# Substitutions in a minibinder against an ASCH domain-containing protein

The target was an ASCH domain-containing protein from the Terrabacteria group.

Target sequence: MKVLSLMEPWGSLIKEKVKYIETRSWKTNYRGELYIHTSLKKIPKNDERIRELVNLLKDKDIKYGYIIAKCNLVDCIYMDEEFINKIKTENPTEYKCGEYAVGRYAWVLKDIRKIEPIQAKGHLGIWNY

Starting minibinder: QKSMAQQLQELMFQEPDPLLQDAYERLVQLAGKRAGVSELDLGSGDPAILSRLEFTDEDLRRASARLSPEQRRKLREAYEEVKRQQ

Predicted starting complex, target first:
Amino acid sequence: MKVLSLMEPWGSLIKEKVKYIETRSWKTNYRGELYIHTSLKKIPKNDERIRELVNLLKDKDIKYGYIIAKCNLVDCIYMDEEFINKIKTENPTEYKCGEYAVGRYAWVLKDIRKIEPIQAKGHLGIWNY
Amino acid sequence: QKSMAQQLQELMFQEPDPLLQDAYERLVQLAGKRAGVSELDLGSGDPAILSRLEFTDEDLRRASARLSPEQRRKLREAYEEVKRQQ
């Protein structure tokens, strides 16, 4: 299994099909099946942006340290101003679910499905379970 | 004896600020690319692979590019501390 670790609530936002683009400062050449893992770092409770994101979730029972979903990584797009403005205008919810800035990368996810949670320790980058 | 890359990875997983966490990962990815290490090999966590990574002040500058002044200071302080321990 190829796995990517995210902080909550971003992992759960993918699981619930609210978030389809993972934003990173680095690009990947990997394409194909990808599992979504939630890191052990707890949600900062005093952050207004985090609260707004959690409010988008139907299931507030957030699990830390688990592989919770699988998807297909289909593209990795360099963010220029045109790309950022398109996401911001055409999909403001997606825009809120990531960090959009020129020079970053949009990792495009498709075919998102929930899985029975698997307890796992997170690793850097795309890692093997 | 933990390498610089191992220590930066540990700081990454402890970091509550998602942009700082991403910046730590960017540092390791930049060093990996320069060393010719694939991203999947970096993700293995293999100490032998991670120990080959060398970090430069340019890596720090590039990883800091989209950070606030406070975030940049935190990343630089952590980077310099880890570097001093090598």

All structures were computed and each effect was derived by comparing predicted interfaces, so nothing was measured.

## L to K at position 19

The variant with L to K at binder position 19 was classified as strongly affinity-reducing in the prediction. In helix 2 of the starting design, L19 rested against target E99. Lysine might have been expected to pair with that acid, yet the binder could no longer be placed reliably, which left the cause unclear. The starting design remained the current lead.

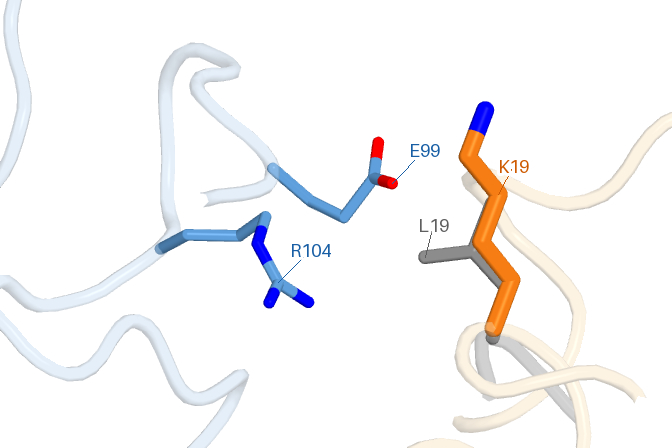
L to K at position 19, with the old side chain in gray, the new one in orange, and target E99 and R104 in blue. The close-ups each come from a single predicted structure, whose polar contacts are dashed; some don't hold up in repeat predictions, and the text doesn't count them.

## E to D at position 39

One would expect the variant with E to D at position 39 to bind much more weakly than the current lead. Binder E39, in helix 3, lay against target T28 and hydrogen-bonded to it and to the backbone of target N29. Aspartate gave no dependable complex, perhaps because its shorter side chain could not reach those partners. Glutamate was retained.

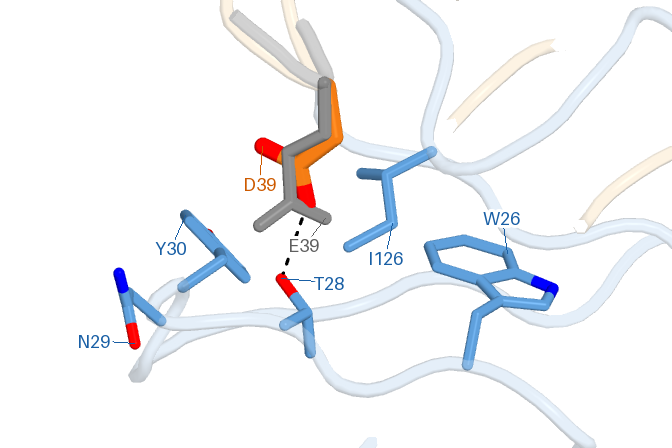
E to D at position 39, shown with target T28, N29 and Y30.

## R to H at position 66

The predicted consequence of R to H at position 66 was greatly strengthened binding. From a binder loop, arginine had only grazed target A101 and V102. Histidine hydrogen-bonded to the V102 backbone and settled against target G103 and R104. Its compact, mostly uncharged ring probably suited a site beside a target arginine better than a long, positive side chain did. This variant became the current lead.

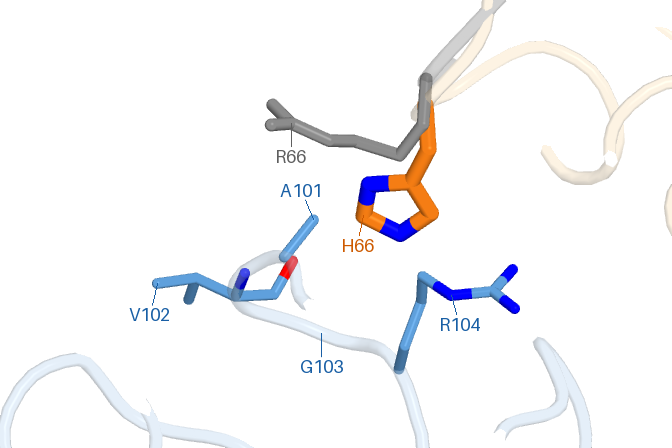
R to H at position 66, beside target A101, V102, G103 and R104.

## F to Y at position 13

The prediction classified F to Y at position 13 as affinity-reducing. Binder F13, in helix 1, lay against target G122 and H123. Tyrosine kept those contacts and added hydrogen bonds to the backbone of target G122 and L124, so the contacts did not explain the decline. Stripping water from the hydroxyl may have cost more than the bonds repaid. Phenylalanine stayed.

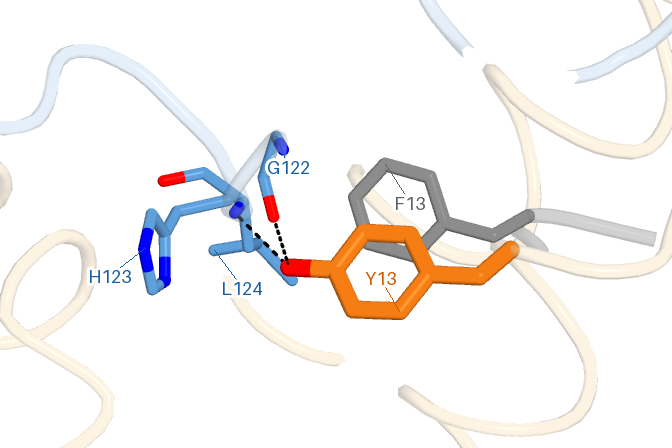
F to Y at position 13, with target G122, H123 and L124.

## Q to E at position 29

Compared with the current lead, the variant with Q to E at position 29 was expected to bind more weakly. Both residues touched target W26 from helix 2. Elsewhere, binder P18 gained contact with target M7, while binder R26 lost contact with target S25. A charged carboxylate may have suited the tryptophan ring less well than a neutral amide. The substitution was dropped.

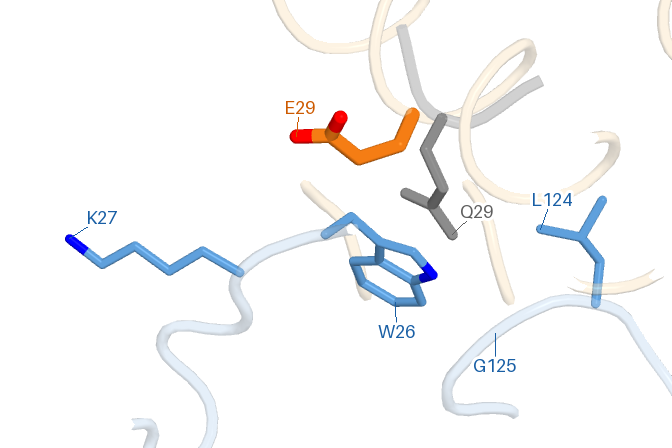
Q to E at position 29, near target W26 and K27.

## F to Q at position 13

The modelled consequence of F to Q at position 13 was essentially preserved binding. Glutamine gave up the ring's contacts with target G122 and H123 and only brushed target K41. Binder P16 lost contact with K41, while binder P18 reached target M7. The aromatic ring therefore seemed dispensable, but without a clear gain the current lead stood.

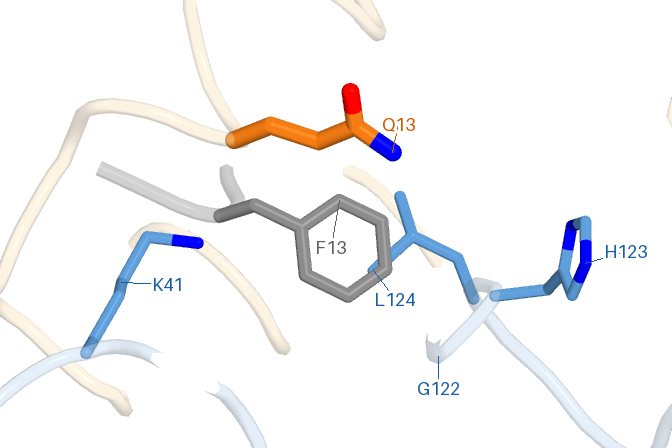
F to Q at position 13, shown with target K41, G122 and H123.

## E to D at position 25

The variant with E to D at position 25 was classified as affinity-neutral in the prediction. Like glutamate at this helix 2 site, aspartate formed a salt bridge with target R24, hydrogen-bonded to target W26 and the G125 backbone, and touched W26 and L124. Binder P18 also gained contact with target M7. The shorter acid apparently reached far enough here, although E25 was retained.

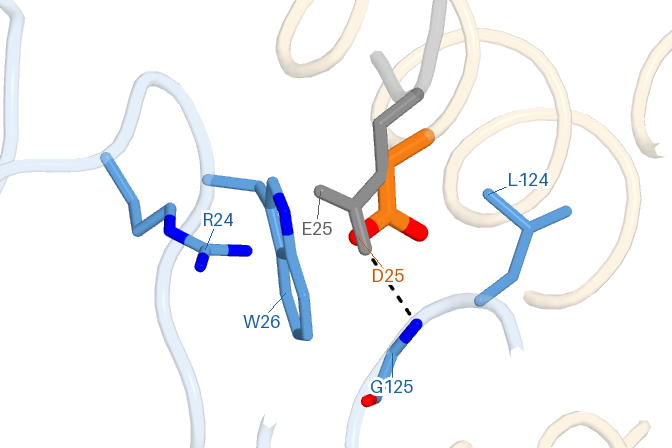
E to D at position 25, among target R24, W26, L124 and G125.

## R to K at position 26

One would expect the variant with R to K at position 26 to bind more tightly than the current lead. Arginine, in helix 2, had rested against target S25. Lysine kept that contact and added a hydrogen bond to the S25 backbone. Since the charge was unchanged, the gain plausibly came from a better fit of the smaller amino group. This variant, carrying K26 and H66, became the current lead.

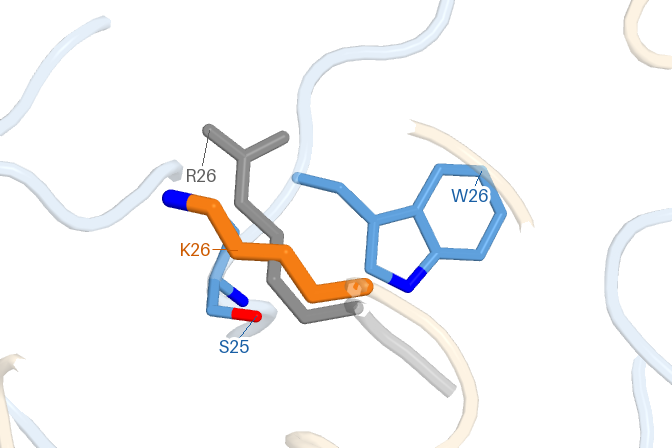
R to K at position 26, beside target S25 and W26.

## E to K at position 39

The computed consequence of E to K at position 39 was greatly weakened binding. Glutamate had hydrogen-bonded to target T28 and the N29 backbone, whereas the lysine variant found no reliable position on the target. Lysine's charged amino group donates hydrogen bonds rather than accepting them, so it probably could not replace the carboxylate. The current lead was kept.

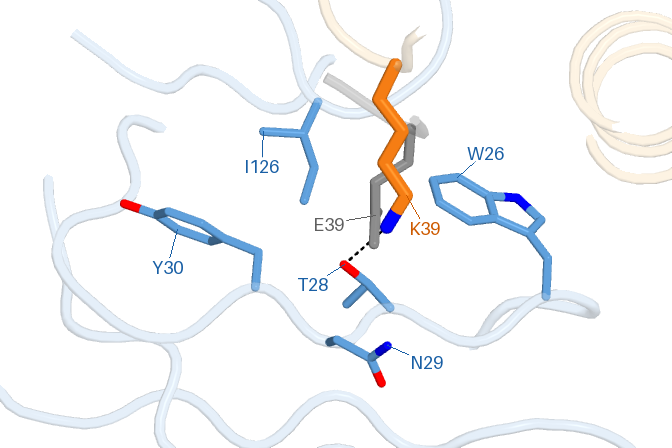
E to K at position 39, near target T28, N29 and Y30.

## E to R at position 39

The prediction placed E to R at position 39 in the strongly affinity-reducing class. No trustworthy complex emerged to show what replaced glutamate's bonds to target T28 and N29. Taken with the aspartate and lysine variants, this suggested that the site needed both a hydrogen-bond acceptor and sufficient reach. E39 again stayed.

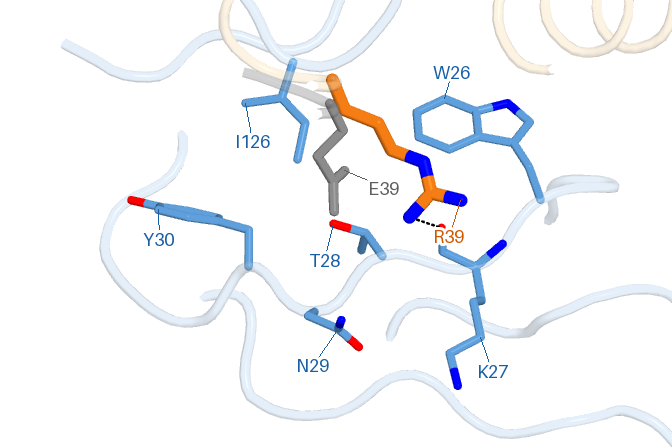
E to R at position 39, with target K27, T28, N29 and Y30.

## Q to N at position 29

The variant with Q to N at position 29 was expected to bind far more weakly than the current lead. Asparagine still touched target W26, so the contacts did not account for the loss. Alongside the glutamate result, it hinted that both the length and the neutrality of glutamine mattered. The substitution was set aside.

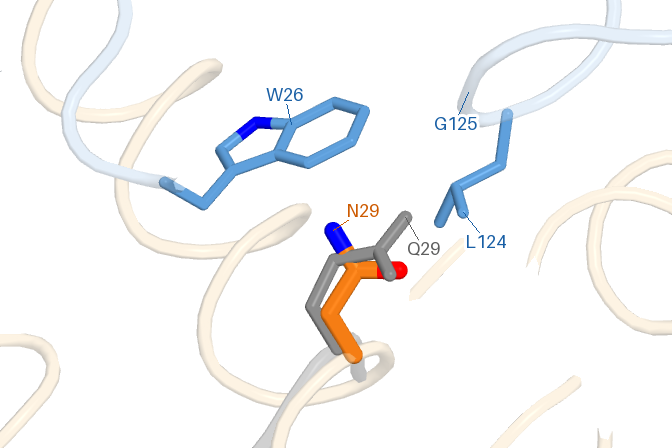
Q to N at position 29, beside target W26, L124 and G125.

## V to S at position 28

The predicted consequence of V to S at position 28 was roughly preserved binding. Valine, in helix 2, had leaned on target L124, whereas serine made no lasting contact. Binder Q9 and M12 also left L124, but binder Q21 and Y24 met it, possibly compensating. Binder D22 gained a backbone hydrogen bond with target S25 as binder K26 lost its own. The current lead was unchanged.

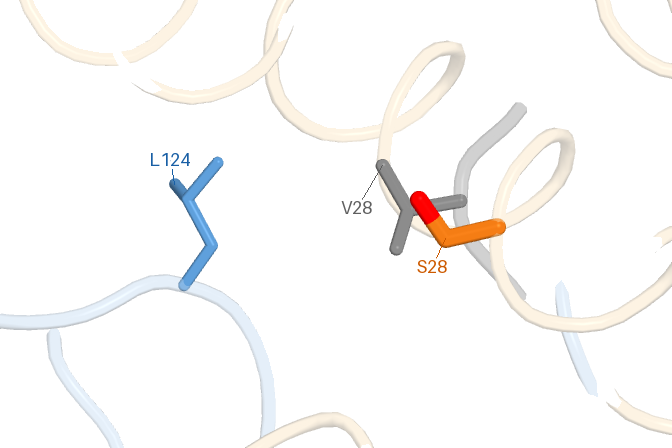
V to S at position 28, shown with target L124.

## E to Y at position 25

The variant with E to Y at position 25 was computed to be strongly affinity-reducing. Tyrosine lay against target W26, L124 and G125 but lacked glutamate's salt bridge to R24 and hydrogen bond to the G125 backbone. Binder V28 also lost contact with target L124. A new hydrogen bond from binder D22 to target W26 apparently could not compensate, and glutamate was kept.

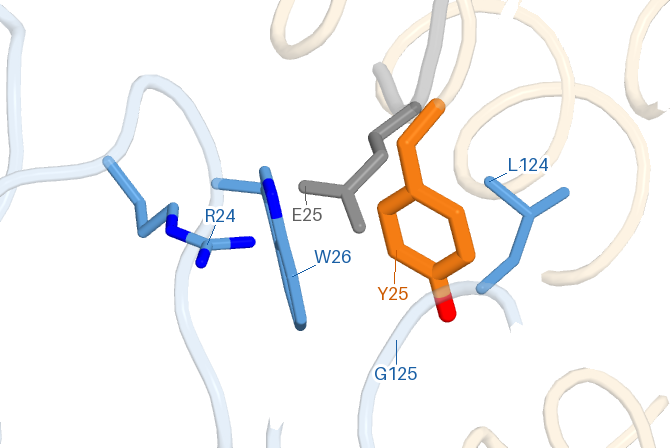
E to Y at position 25, with target R24, W26, L124 and G125.

## Q to A at position 21

One would expect the variant with Q to A at position 21 to bind about as tightly as the current lead. Glutamine, in helix 2, had touched target M7, while alanine only skimmed target K41. Removing most of the side chain made little difference, suggesting that its contact contributed little. The substitution was not carried forward.

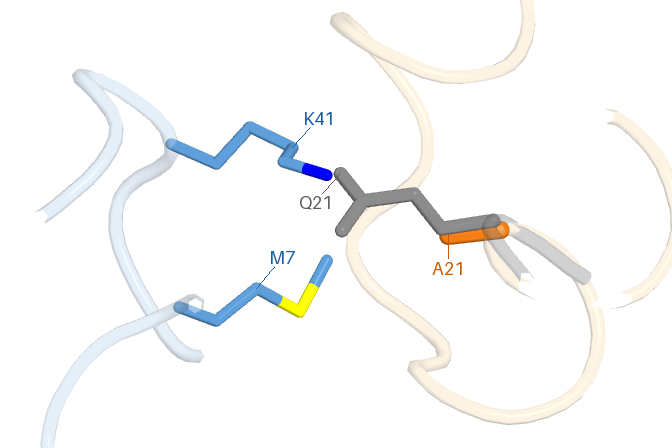
Q to A at position 21, near target M7 and K41.

## E to M at position 25

The modelled consequence of E to M at position 25 was weakened binding. Methionine touched target W26, L124 and G125, and binder D22 gained a hydrogen bond to W26, but the salt bridge to target R24 and the bond to the G125 backbone were gone. Aspartate had been tolerated where methionine and tyrosine were not, which pointed to the carboxylate as the important feature. E25 remained.

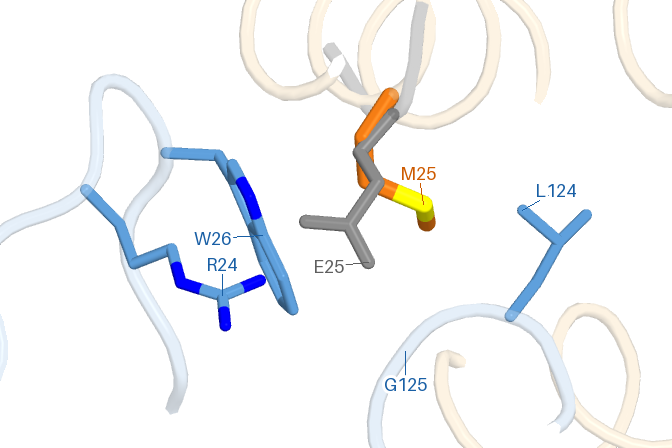
E to M at position 25, among target R24, W26, L124 and G125.

## P to A at position 16

The prediction classified P to A at position 16 as affinity-enhancing. Both residues touched target K41 from the loop between binder helices 1 and 2, and the new contacts arose elsewhere. Binder Q9 hydrogen-bonded to the backbone of target L124, binder P18 reached target I43, and binder L40 met target Y30. Releasing proline's backbone constraint may have let the helices settle more favorably. This variant became the current lead.

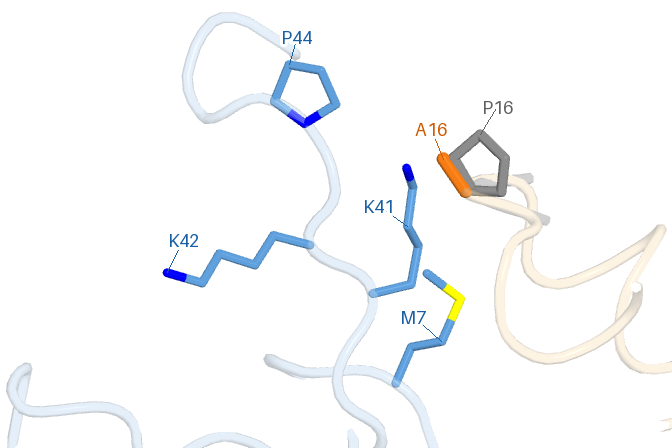
P to A at position 16, beside target M7, K41, K42 and P44.

## P to D at position 18

Compared with the current lead, the variant with P to D at position 18 was expected to bind more weakly. Proline, in helix 2, nestled against target M7, W10 and I43, of which aspartate kept only W10. Binder Q9 and M12 lost their hold on target L124, although binder D22, Y24 and K26 gained contacts with target S25, L124 and W26, respectively. A charge was probably ill suited to the nonpolar patch, and proline was retained.

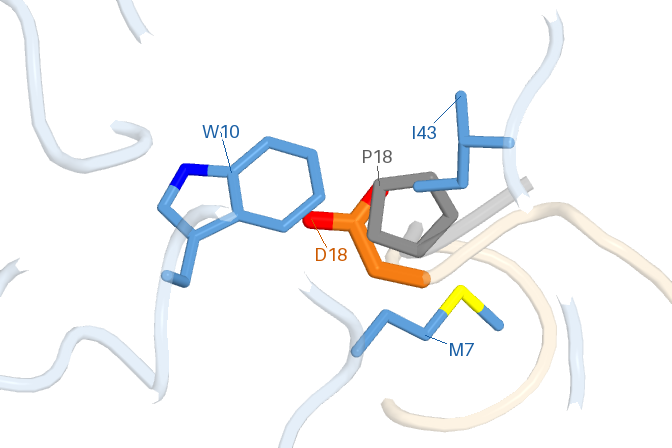
P to D at position 18, with target M7, W10 and I43.

## The final design and the target's preferences

The best design combined R to H at position 66, R to K at position 26 and P to A at position 16. Its interface was modelled with confidence, and it was predicted to bind far better than the starting design.

Final minibinder: QKSMAQQLQELMFQEADPLLQDAYEKLVQLAGKRAGVSELDLGSGDPAILSRLEFTDEDLRRASAHLSPEQRRKLREAYEEVKRQQ

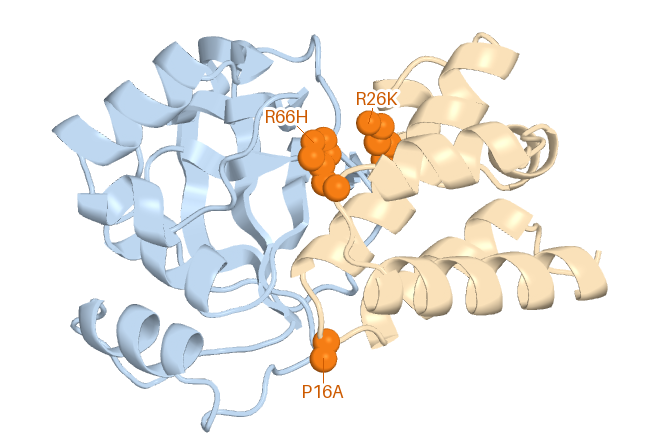
The final complex, with the target in pale blue, the binder in pale orange, and the side chains that differ from the start as orange spheres.

The predictions favored a binder anchored by acidic side chains. Position 25 needed a carboxylate, of either length, facing target R24, while position 39 accepted only glutamate among the residues tried against target T28 and N29. Binder D22 bonded to target S25 and R104, but its importance was not tested.

Along helix 2, the predictions preferred nonpolar P18 on target M7, W10 and I43, leucine over lysine at position 19, K26 at the backbone of target S25, and the full-length neutral amide of Q29 against target W26. In the binder's loops, they favored alanine over proline at position 16, and histidine at position 66 beside target V102 to R104. Positions 21 and 28 tolerated smaller residues, and position 13 tolerated glutamine.

The changes to avoid, according to the predictions, were removing the acid at position 25, shortening the side chain at 29 or 39, reversing the charge at 39, placing tyrosine at 13, and introducing an acid at 18 or 29 or a lysine at 19.